Fitting a minibinder to peptidyl-tRNA hydrolase

How does a small protein grip a surface that is partly oily and partly charged? This site on peptidyl-tRNA hydrolase from Nematocera centres on a helix where glycine and alanines lie among larger hydrophobic side chains, with lysines and arginines nearby. A binder has to follow that uneven shape while compensating for any water it strips from polar groups.

The target sequence is: MVLVVRSDLGLRKGKIASQCAHAAVMCYMRSASVNQAKLNSWLVQGQPKIVVKVENLEEMVEIAKKANEKRVVAEIVRDAGRTQISSGTETVLGLGPDSSDVIDSLAGHLKLL

The starting binder, 88 residues long, is: QPTIEEIVGRYVTIEYDKEKDEIIVTFRNLSAAERKALIAAMLSAFISLEAKKARLKGGILYVLFSDEPDPDFGEDDDPGALLAEARQ

Predicted starting complex, target first:
């Protein structure tokens, strides 16, 4: 599982983390529904997770589109408007769980947060 | 079909205290194994975000991101130690 964070929003780490927590749960529950085998493999491997960044919404949306084309679980978290940013703002994209080769094809070029 | 956000809300409440830079995660309607897996997944991400303290009390996960002293957290509330426990 990889969490893709928008670095252009200026959010405090705790707010970023709250959005990442939502993304992790969304990906977990989606994977339990549509691909239990990949979820179980990820659980056995100790729940590996990497946090990376994109500089804007356009980059995030392009990755999500490519993930959908590859049939990889992709979940975009939107802020509920409890911070400085507008309600419904896309903050974090969760990818997977999926194989490391597939995840790297989608997000392996992104810098660590 | 309910949205993913509606499904998530059945199992977790995630609160953010902007004054403390603290996250509070409450779990419901999950087995002990499911909650443990989600805690491990969340803590893994929080450590990448430089979480300073983490504690699990009464099934509620508290994670502090501020360097400011907090009377509710002690030196033993290490995020890495809690992650290792959750992965057992």
């Amino acid at each position: 599982m990889v969490l893709v964070v928008r670095s252009d929003l200026g959010l405090r780490k705790g707010k970023i983390a709250s959005q990442c927590a939502h993304a992790a749960v969304m990906c977990y529950m989606r994977s339990a529904s549509v691909n239990q085998a990949k979820l179980n493999s990820w659980l056995v491997q100790g729940q590996p997770k990497i946090v990376v960044k994109v500089e804007n919404l356009e980059e995030m949306v392009e990755i999500a589109k490519k993930a959908n084309e590859k049939r990889v679980v992709a979940e975009i978290v939107r802020d509920a408007g409890r911070t400085q940013i507008s309600s419904g703002t896309e903050t974090v994209l969760g990818l997977g769980p999926d194989s490391s080769d597939v995840i790297d094809s989608l997000a392996g070029h992104l810098k660590l947060l | 079909q309910p949205t993913i956000e509606e499904i998530v809300g059945r199992y977790v409440t995630i609160e953010y205290d902007k004054e403390k830079d603290e996250i509070i995660v409450t779990f419901r309607n999950l087995s002990a194994a499911e909650r443990k897996a989600l805690i491990a997944a969340m803590l893994s991400a929080f450590i990448s975000l430089e979480a300073k303290k983490a504690r699990l009390k009464g099934g509620i996960l508290y994670v502090l991101f501020s360097d400011e002293p907090d009377p509710d957290f002690g030196e033993d509330d290490d995020p890495g130690a809690l992650l290792a426990e959750a992965r057992q």

All structures and binding changes here come from a computer model's assessment of predicted interfaces, and none is measured. Each step makes one swap in the parent, meaning the best design so far.

With binder phenylalanine 65 changed to glutamate, is the design predicted to become less sticky toward the target? Yes, far less sticky. Phe65 sits in a loop and rests against target Lys13, Gly14 and Ala17. With glutamate there, the binder has no reliable modelled placement, so no new contacts can be described. The likely problem is that a charged group replaces a broad nonpolar cover for the start of the target helix, at a cost the nearby lysine does not repay. Phe65 stays.

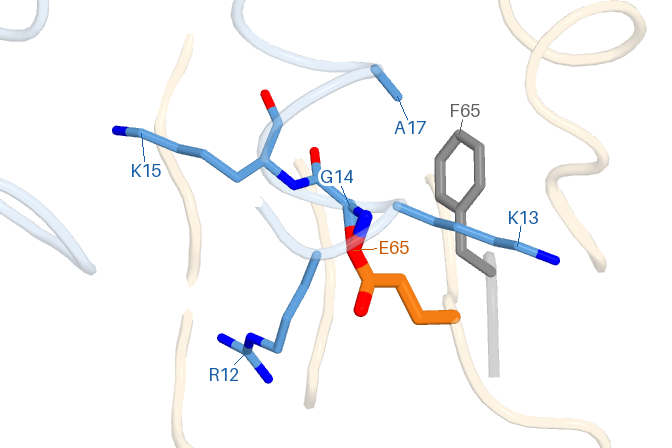
Phenylalanine 65 to glutamate near target Lys13, Gly14 and Ala17, with the old side chain gray, the new one orange and target residues blue. Only one of the repeated predictions is pictured each time, with dashes for its possible hydrogen bonds; the description keeps to bonds found in a majority of the models.

Does leucine 38 to arginine improve predicted binding, or is it a liability? It is a liability. Leu38, in the binder's second helix, lies against target Val25 and Tyr28, whereas arginine keeps only Tyr28. Binder Ala41 also parts from target Trp42, and binder Ala45 from target Lys49, although binder Ile4 gains target Met29. A long, charged side chain probably sits poorly on this hydrophobic patch and unsettles its neighbours. The swap is dropped.

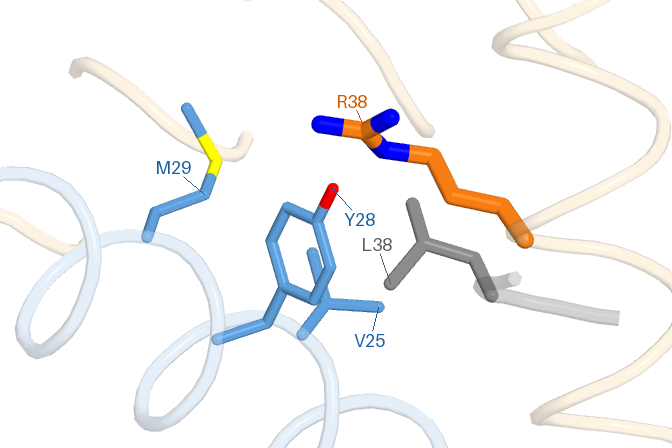
Leucine 38 to arginine beside target Val25, Tyr28 and Met29.

Suppose a design must be at least as good as the parent. Is alanine 41 to leucine expected to clear that bar? Yes, and it surpasses it by a wide margin. Ala41, also in the binder's second helix, touches only target Trp42. Leucine keeps that contact and reaches target Ala24, Val25, Tyr28 and Lys49. Other contacts shift, with binder Val12 and Leu38 leaving target Val25 and binder Ile4 and Val8 meeting target Met29. Leucine appears to fill a largely nonpolar hollow that a methyl group leaves mostly empty. This variant becomes the parent.

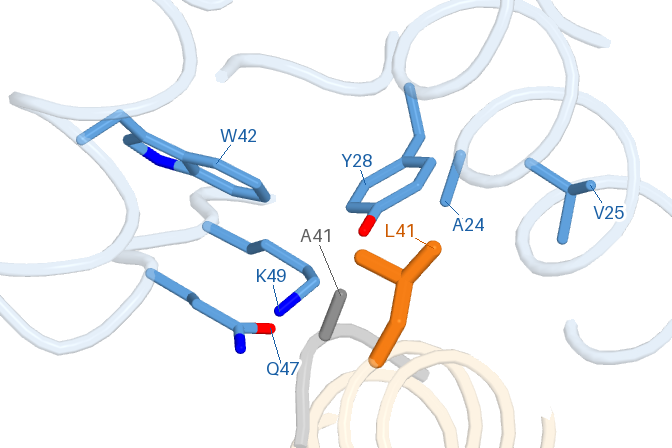
Alanine 41 to leucine among target Ala24, Val25, Tyr28, Trp42 and Lys49.

Up, down or flat: where does leucine 41 to serine send computed binding? Down, steeply. Serine gives up leucine's packing against target Ala24, Val25, Tyr28, Trp42 and Lys49, and instead forms hydrogen bonds with target Gln47 and Lys49. Such bonds often bring little net gain, because the same groups bond to water when the proteins are apart. Here they seem a poor exchange for buried hydrocarbon, and the parent keeps Leu41.

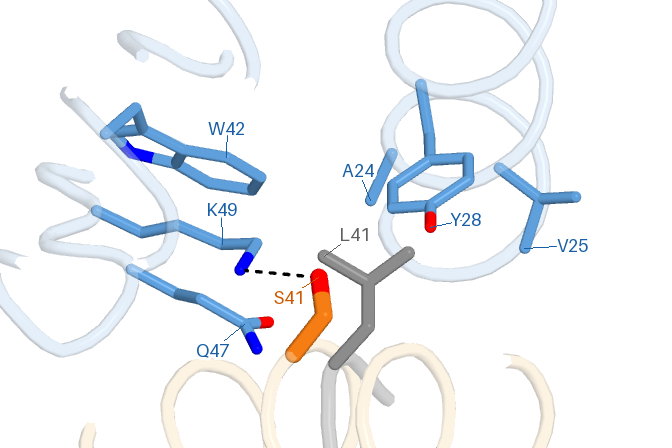
Leucine 41 to serine with target Tyr28, Trp42, Gln47 and Lys49.

Is modelled binding impaired by isoleucine 23 to valine? No, it is preserved. From the binder's second strand, Ile23 touches target Ala17 and Ser18, while valine touches Gly14 and Ser18. Both side chains are nonpolar and branch close to the backbone, a shape that suits strands, so the smaller one plausibly does much the same job. With no clear gain, the parent is unchanged.

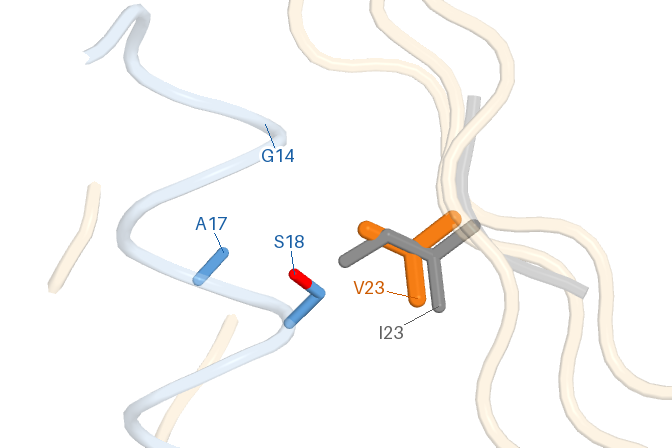
Isoleucine 23 to valine next to target Gly14, Ala17 and Ser18.

What is the predicted consequence for binding of alanine 37 to glutamine? None. Ala37, in the binder's second helix, only grazes target Tyr28, and the longer glutamine settles against it. The added contact may be offset by the cost of holding a flexible, polar side chain still. Ala37 is retained.

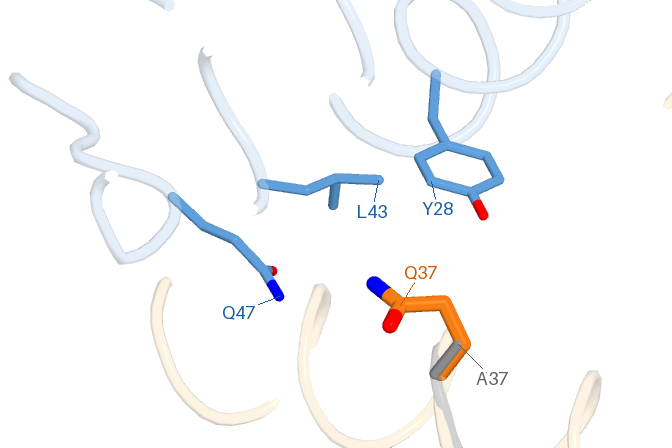
Alanine 37 to glutamine near target Tyr28, Leu43 and Gln47.

Does tyrosine 16 to leucine make the binder less sticky in the model? Yes, much less. Tyr16, on the binder's first strand, contacts target Gly14, Lys15 and Thr83. Leucine holds on to Gly14 and Lys15 but misses Thr83. In addition, target Arg12 loses its backbone hydrogen bond with binder Lys18, along with its packing and salt bridge with binder Asp21. The aromatic ring may therefore help position a neighbouring polar network. The parent keeps its tyrosine.

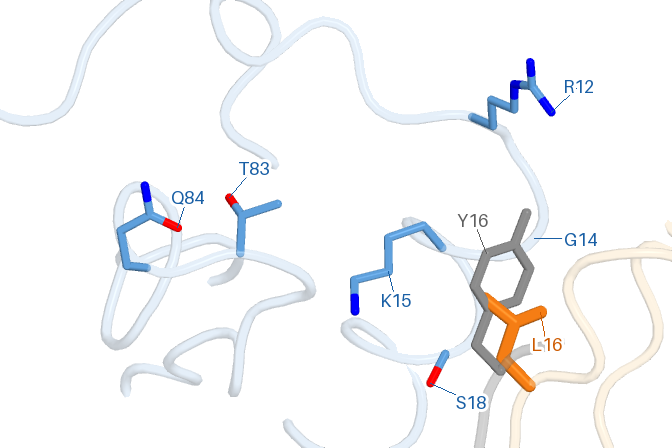
Tyrosine 16 to leucine with target Arg12, Gly14, Lys15 and Thr83.

Is isoleucine 14 to valine expected to help binding, or is it a liability? It is a liability. Ile14, on the binder's first strand, spans target Ser18, Ala21 and His22. Valine, one carbon smaller, retains Ser18 and His22 but no longer reaches Ala21. The reduced nonpolar bulk against the target helix is a plausible cause, though that particular contact need not be responsible. Ile14 remains.

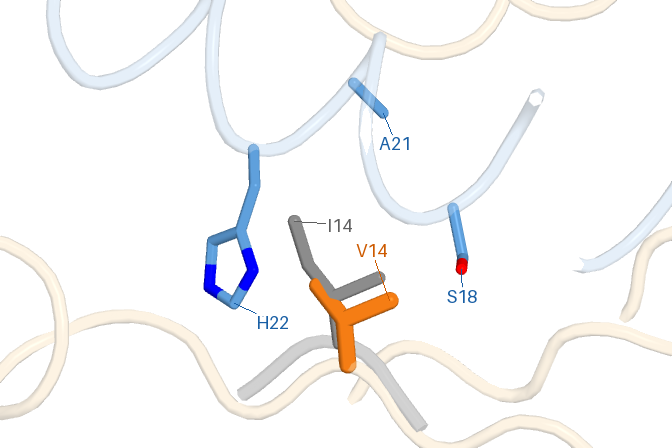
Isoleucine 14 to valine facing target Ser18, Ala21 and His22.

Does leucine 49 to phenylalanine meet the standard set by the parent's predicted binding? Yes, it about matches it. At the end of the binder's second helix, Leu49 touches target Ala17, Cys20 and Val51. The ring keeps these and adds target Lys13, Ile16 and Leu113. Meanwhile binder Phe65 loses target Lys13, and binder Asp21 loses its hydrogen bond to the backbone of target Gly14. The gains and losses may cancel, and the swap is not carried forward.

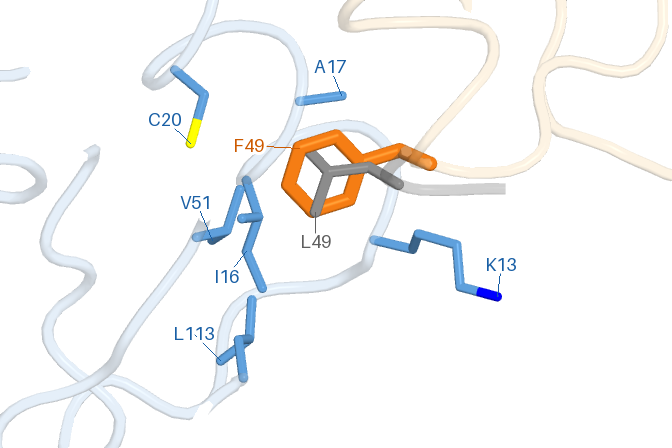
Leucine 49 to phenylalanine among target Lys13, Ile16, Ala17, Cys20, Val51 and Leu113.

Does computed binding go up, go down or stay flat with glutamate 5 to arginine? It stays flat. Glu5, in the binder's first helix, leans on target Met26. Arginine instead lies against target Arg78 and forms a hydrogen bond to its backbone. One contact seems to substitute for the other, with no evident preference for either charge. Glu5 stays.

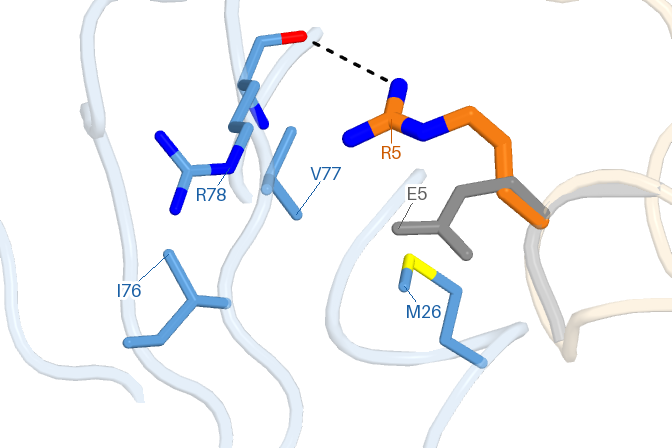
Glutamate 5 to arginine near target Met26 and Arg78.

Does isoleucine 14 to leucine impair predicted binding? No, it holds steady. Of isoleucine's target partners, Ser18, Ala21 and His22, leucine keeps only Ser18. The contacts do not explain this, since valine keeps more of them and fares worse. Leucine and isoleucine are the same size, which suggests that nonpolar volume matters more at this strand position than any particular contact. The parent continues with Ile14.

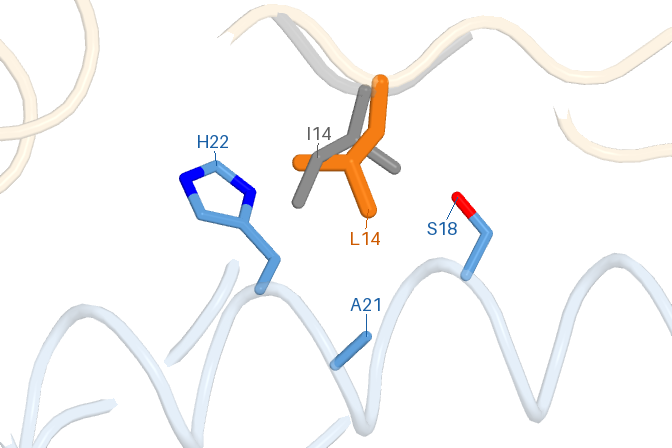
Isoleucine 14 to leucine beside target Ser18, Ala21 and His22.

What verdict describes the modelled effect of leucine 41 to tyrosine on binding? Decline, and a large one. Tyrosine touches all of leucine's partners, adds target Gln47 and forms a hydrogen bond to the backbone of target Ala24. However, binder Leu38 comes away from target Tyr28, and binder Met42 from target Ala21. The ring is probably too bulky for the hollow and disturbs the seating of the second helix. Taken with alanine and serine, this points to a need for a medium-sized nonpolar side chain, and Leu41 is kept.

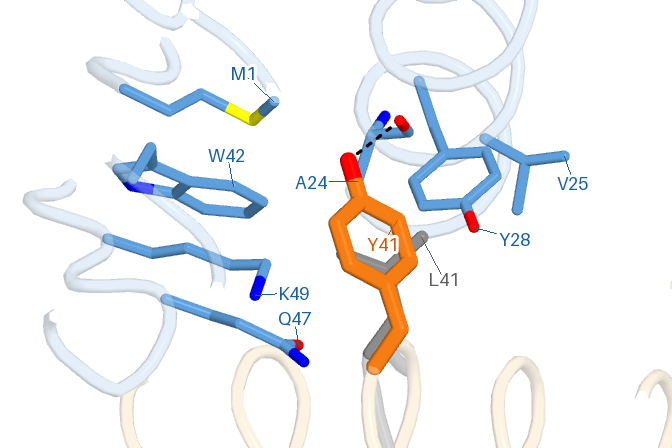
Leucine 41 to tyrosine among target Ala24, Val25, Tyr28, Trp42, Gln47 and Lys49.

With alanine 45 changed to asparagine, is the binder expected to be less sticky? No, about equally sticky. Ala45, in the binder's second helix, just brushes target Lys49, while asparagine makes a hydrogen bond to the backbone of target Ala17. That bond may only repay the cost of taking the amide out of water. The swap is set aside.

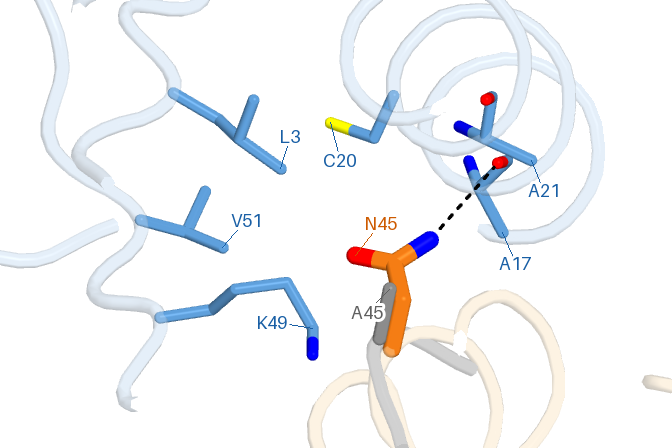
Alanine 45 to asparagine near target Ala17, Cys20 and Lys49.

Is leucine 49 to valine an asset or a liability for predicted binding? Neither, it is neutral. Leucine's contacts with target Ala17, Cys20 and Val51 give way to valine's with Lys13, Ile16 and Ala17, and binder Ser44 loses its hydrogen bond to target Lys49. Since phenylalanine is also tolerated, this end of the helix seems able to seat nonpolar side chains of several sizes. The binder retains Leu49.

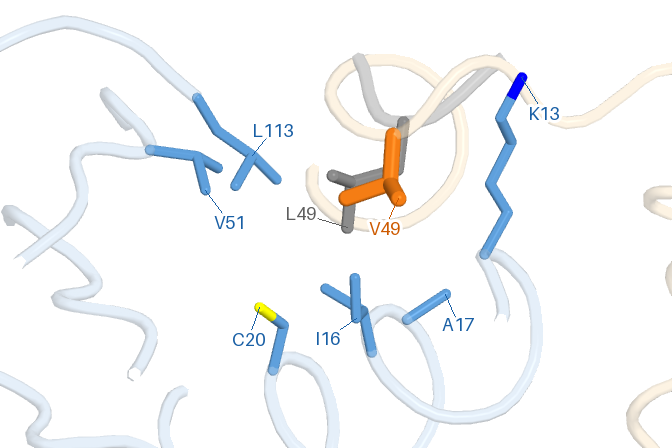
Leucine 49 to valine with target Lys13, Ile16, Ala17, Cys20 and Val51.

If the parent's computed binding is the bar, does glycine 9 to alanine reach it? Yes, it comes out level. This position lies in the binder's first helix, and neither residue makes lasting contact with the target. Alanine generally favors helices more than glycine does, but any such benefit does not show in this comparison. Gly9 stays.

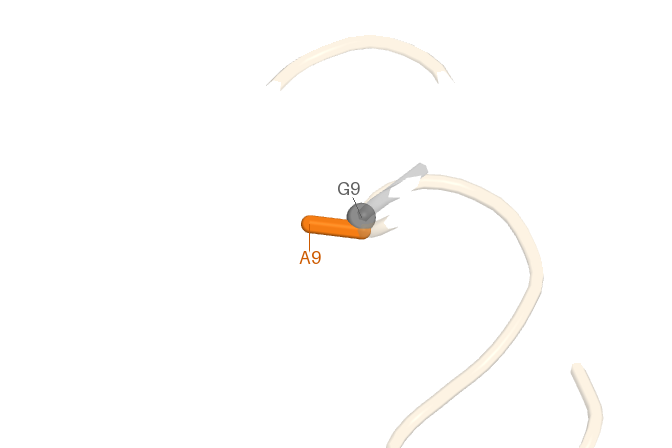
Glycine 9 to alanine, with no target residue close enough to be drawn.

Which way does alanine 45 to valine move predicted binding: up, down or flat? Up. Where alanine only skims target Lys49, valine fits against it and also reaches target Leu3 and Cys20, although binder Tyr16 loses target Thr83. Valine's extra methyl groups probably fill a small gap beside the second helix, without the cost of burying a polar group that asparagine would bear. This variant, carrying both Leu41 and Val45, becomes the parent.

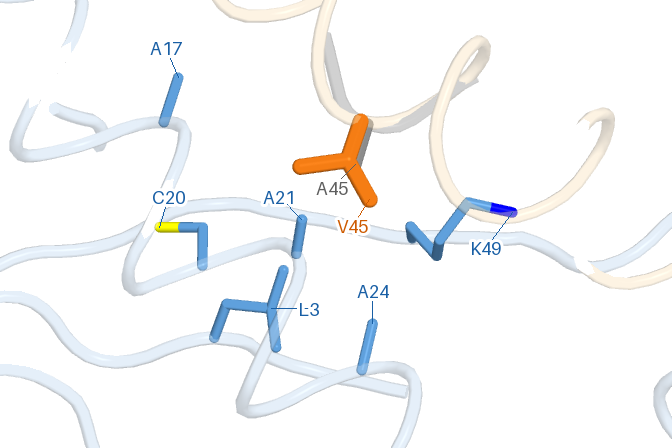
Alanine 45 to valine among target Leu3, Cys20 and Lys49.

In this new parent, is isoleucine 23 to valine predicted to impair binding? No, it is again preserved. As before, this strand position trades target Ala17 for Gly14 while keeping Ser18. Binder Tyr16 regains target Thr83, and binder Met42 loses target Ala21. The tolerance for a slightly smaller side chain thus appears to hold with either alanine or valine at binder position 45. Ile23 remains.

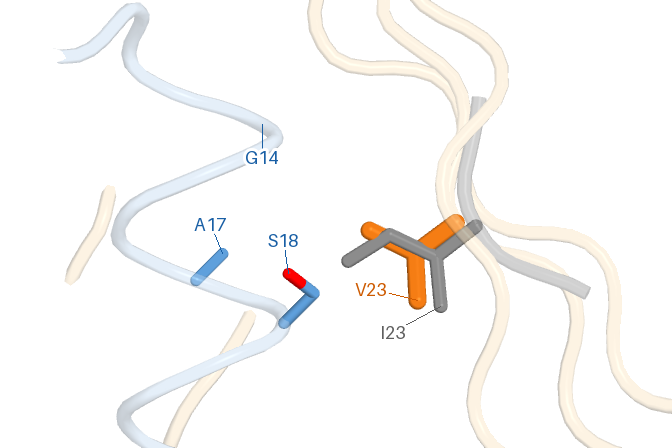
Isoleucine 23 to valine alongside target Gly14, Ala17 and Ser18.

What effect does glutamate 50 to lysine have on computed binding? None. Glu50, in a binder loop, forms a salt bridge with target Lys13, whereas lysine finds no stable partner. Binder Met42 and Leu49 also lose target Ala21 and Ile16, respectively. The salt bridge may be worth little because water competes for both charges, and a flexible lysine can turn away from a like charge. The parent keeps Glu50.

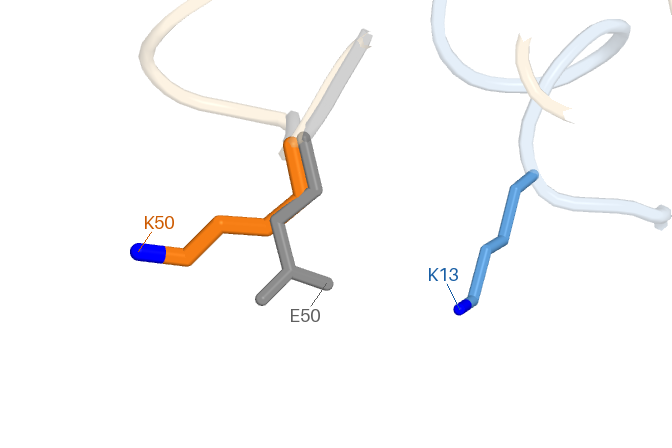
Glutamate 50 to lysine near target Lys13.

Does phenylalanine 65 to tyrosine leave the modelled binder less sticky? No, it is about as sticky as the parent. Either ring covers target Lys13, Gly14 and Ala17 from the binder's loop, and with tyrosine there, binder Tyr16 picks up target Thr83. Unlike glutamate, tyrosine preserves the flat, uncharged face that this spot seems to need. The swap brings no clear advantage, so Phe65 stays.

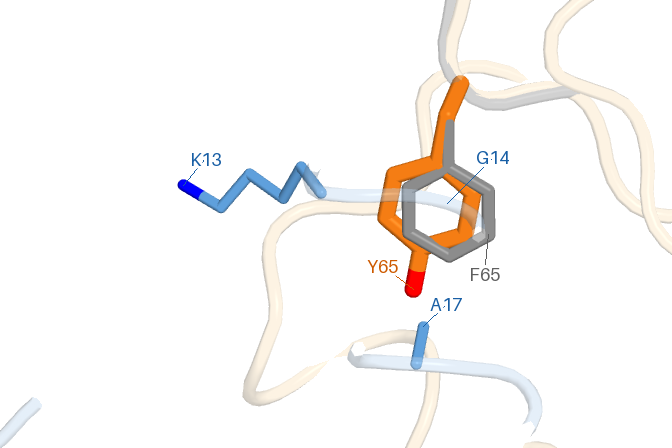
Phenylalanine 65 to tyrosine against target Lys13, Gly14 and Ala17.

The best design in the series differs from the start by alanine 41 to leucine and alanine 45 to valine. It is predicted to bind far better than the starting binder, and its interface is modelled with confidence.

Its sequence is: QPTIEEIVGRYVTIEYDKEKDEIIVTFRNLSAAERKALIALMLSVFISLEAKKARLKGGILYVLFSDEPDPDFGEDDDPGALLAEARQ

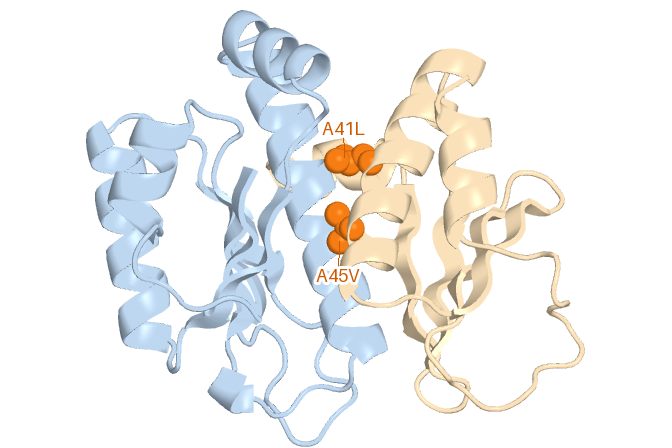
The whole final complex, with the target pale blue, the binder pale orange and the changed side chains, Leu41 and Val45, as orange spheres.

What, then, does this target want from a binder? The predictions favor nonpolar side chains of well-matched size along the binder's second helix. Position 41 does best with leucine, set against target Ala24, Val25, Tyr28 and Lys49. Position 45 favors valine, reaching target Leu3, Cys20 and Lys49, and position 38 favors leucine over arginine beside target Tyr28. Binder Met42 and Phe46 extend this face, and Ile4 and Val8 cover target Met26 and Met29, though no swap tests these positions.

Toward the start of the target helix, the predictions favor an aromatic ring at binder position 65, the bulk of isoleucine or leucine at 14, and tyrosine at 16, near the polar links from binder Lys18 and Asp21 to target Arg12. Binder positions 23 and 49 accept the other nonpolar residues tried, and the swaps at 5, 9, 37 and 50 make little difference.

The changes to avoid, according to the predictions, are glutamate at binder position 65 or arginine at 38, a smaller side chain at 14, loss of the ring at 16, and a tiny, polar or oversized residue at 41. None of the swaps that add a hydrogen bond improves predicted binding, and the gains come where a modest hydrophobic side chain appears to fill available space.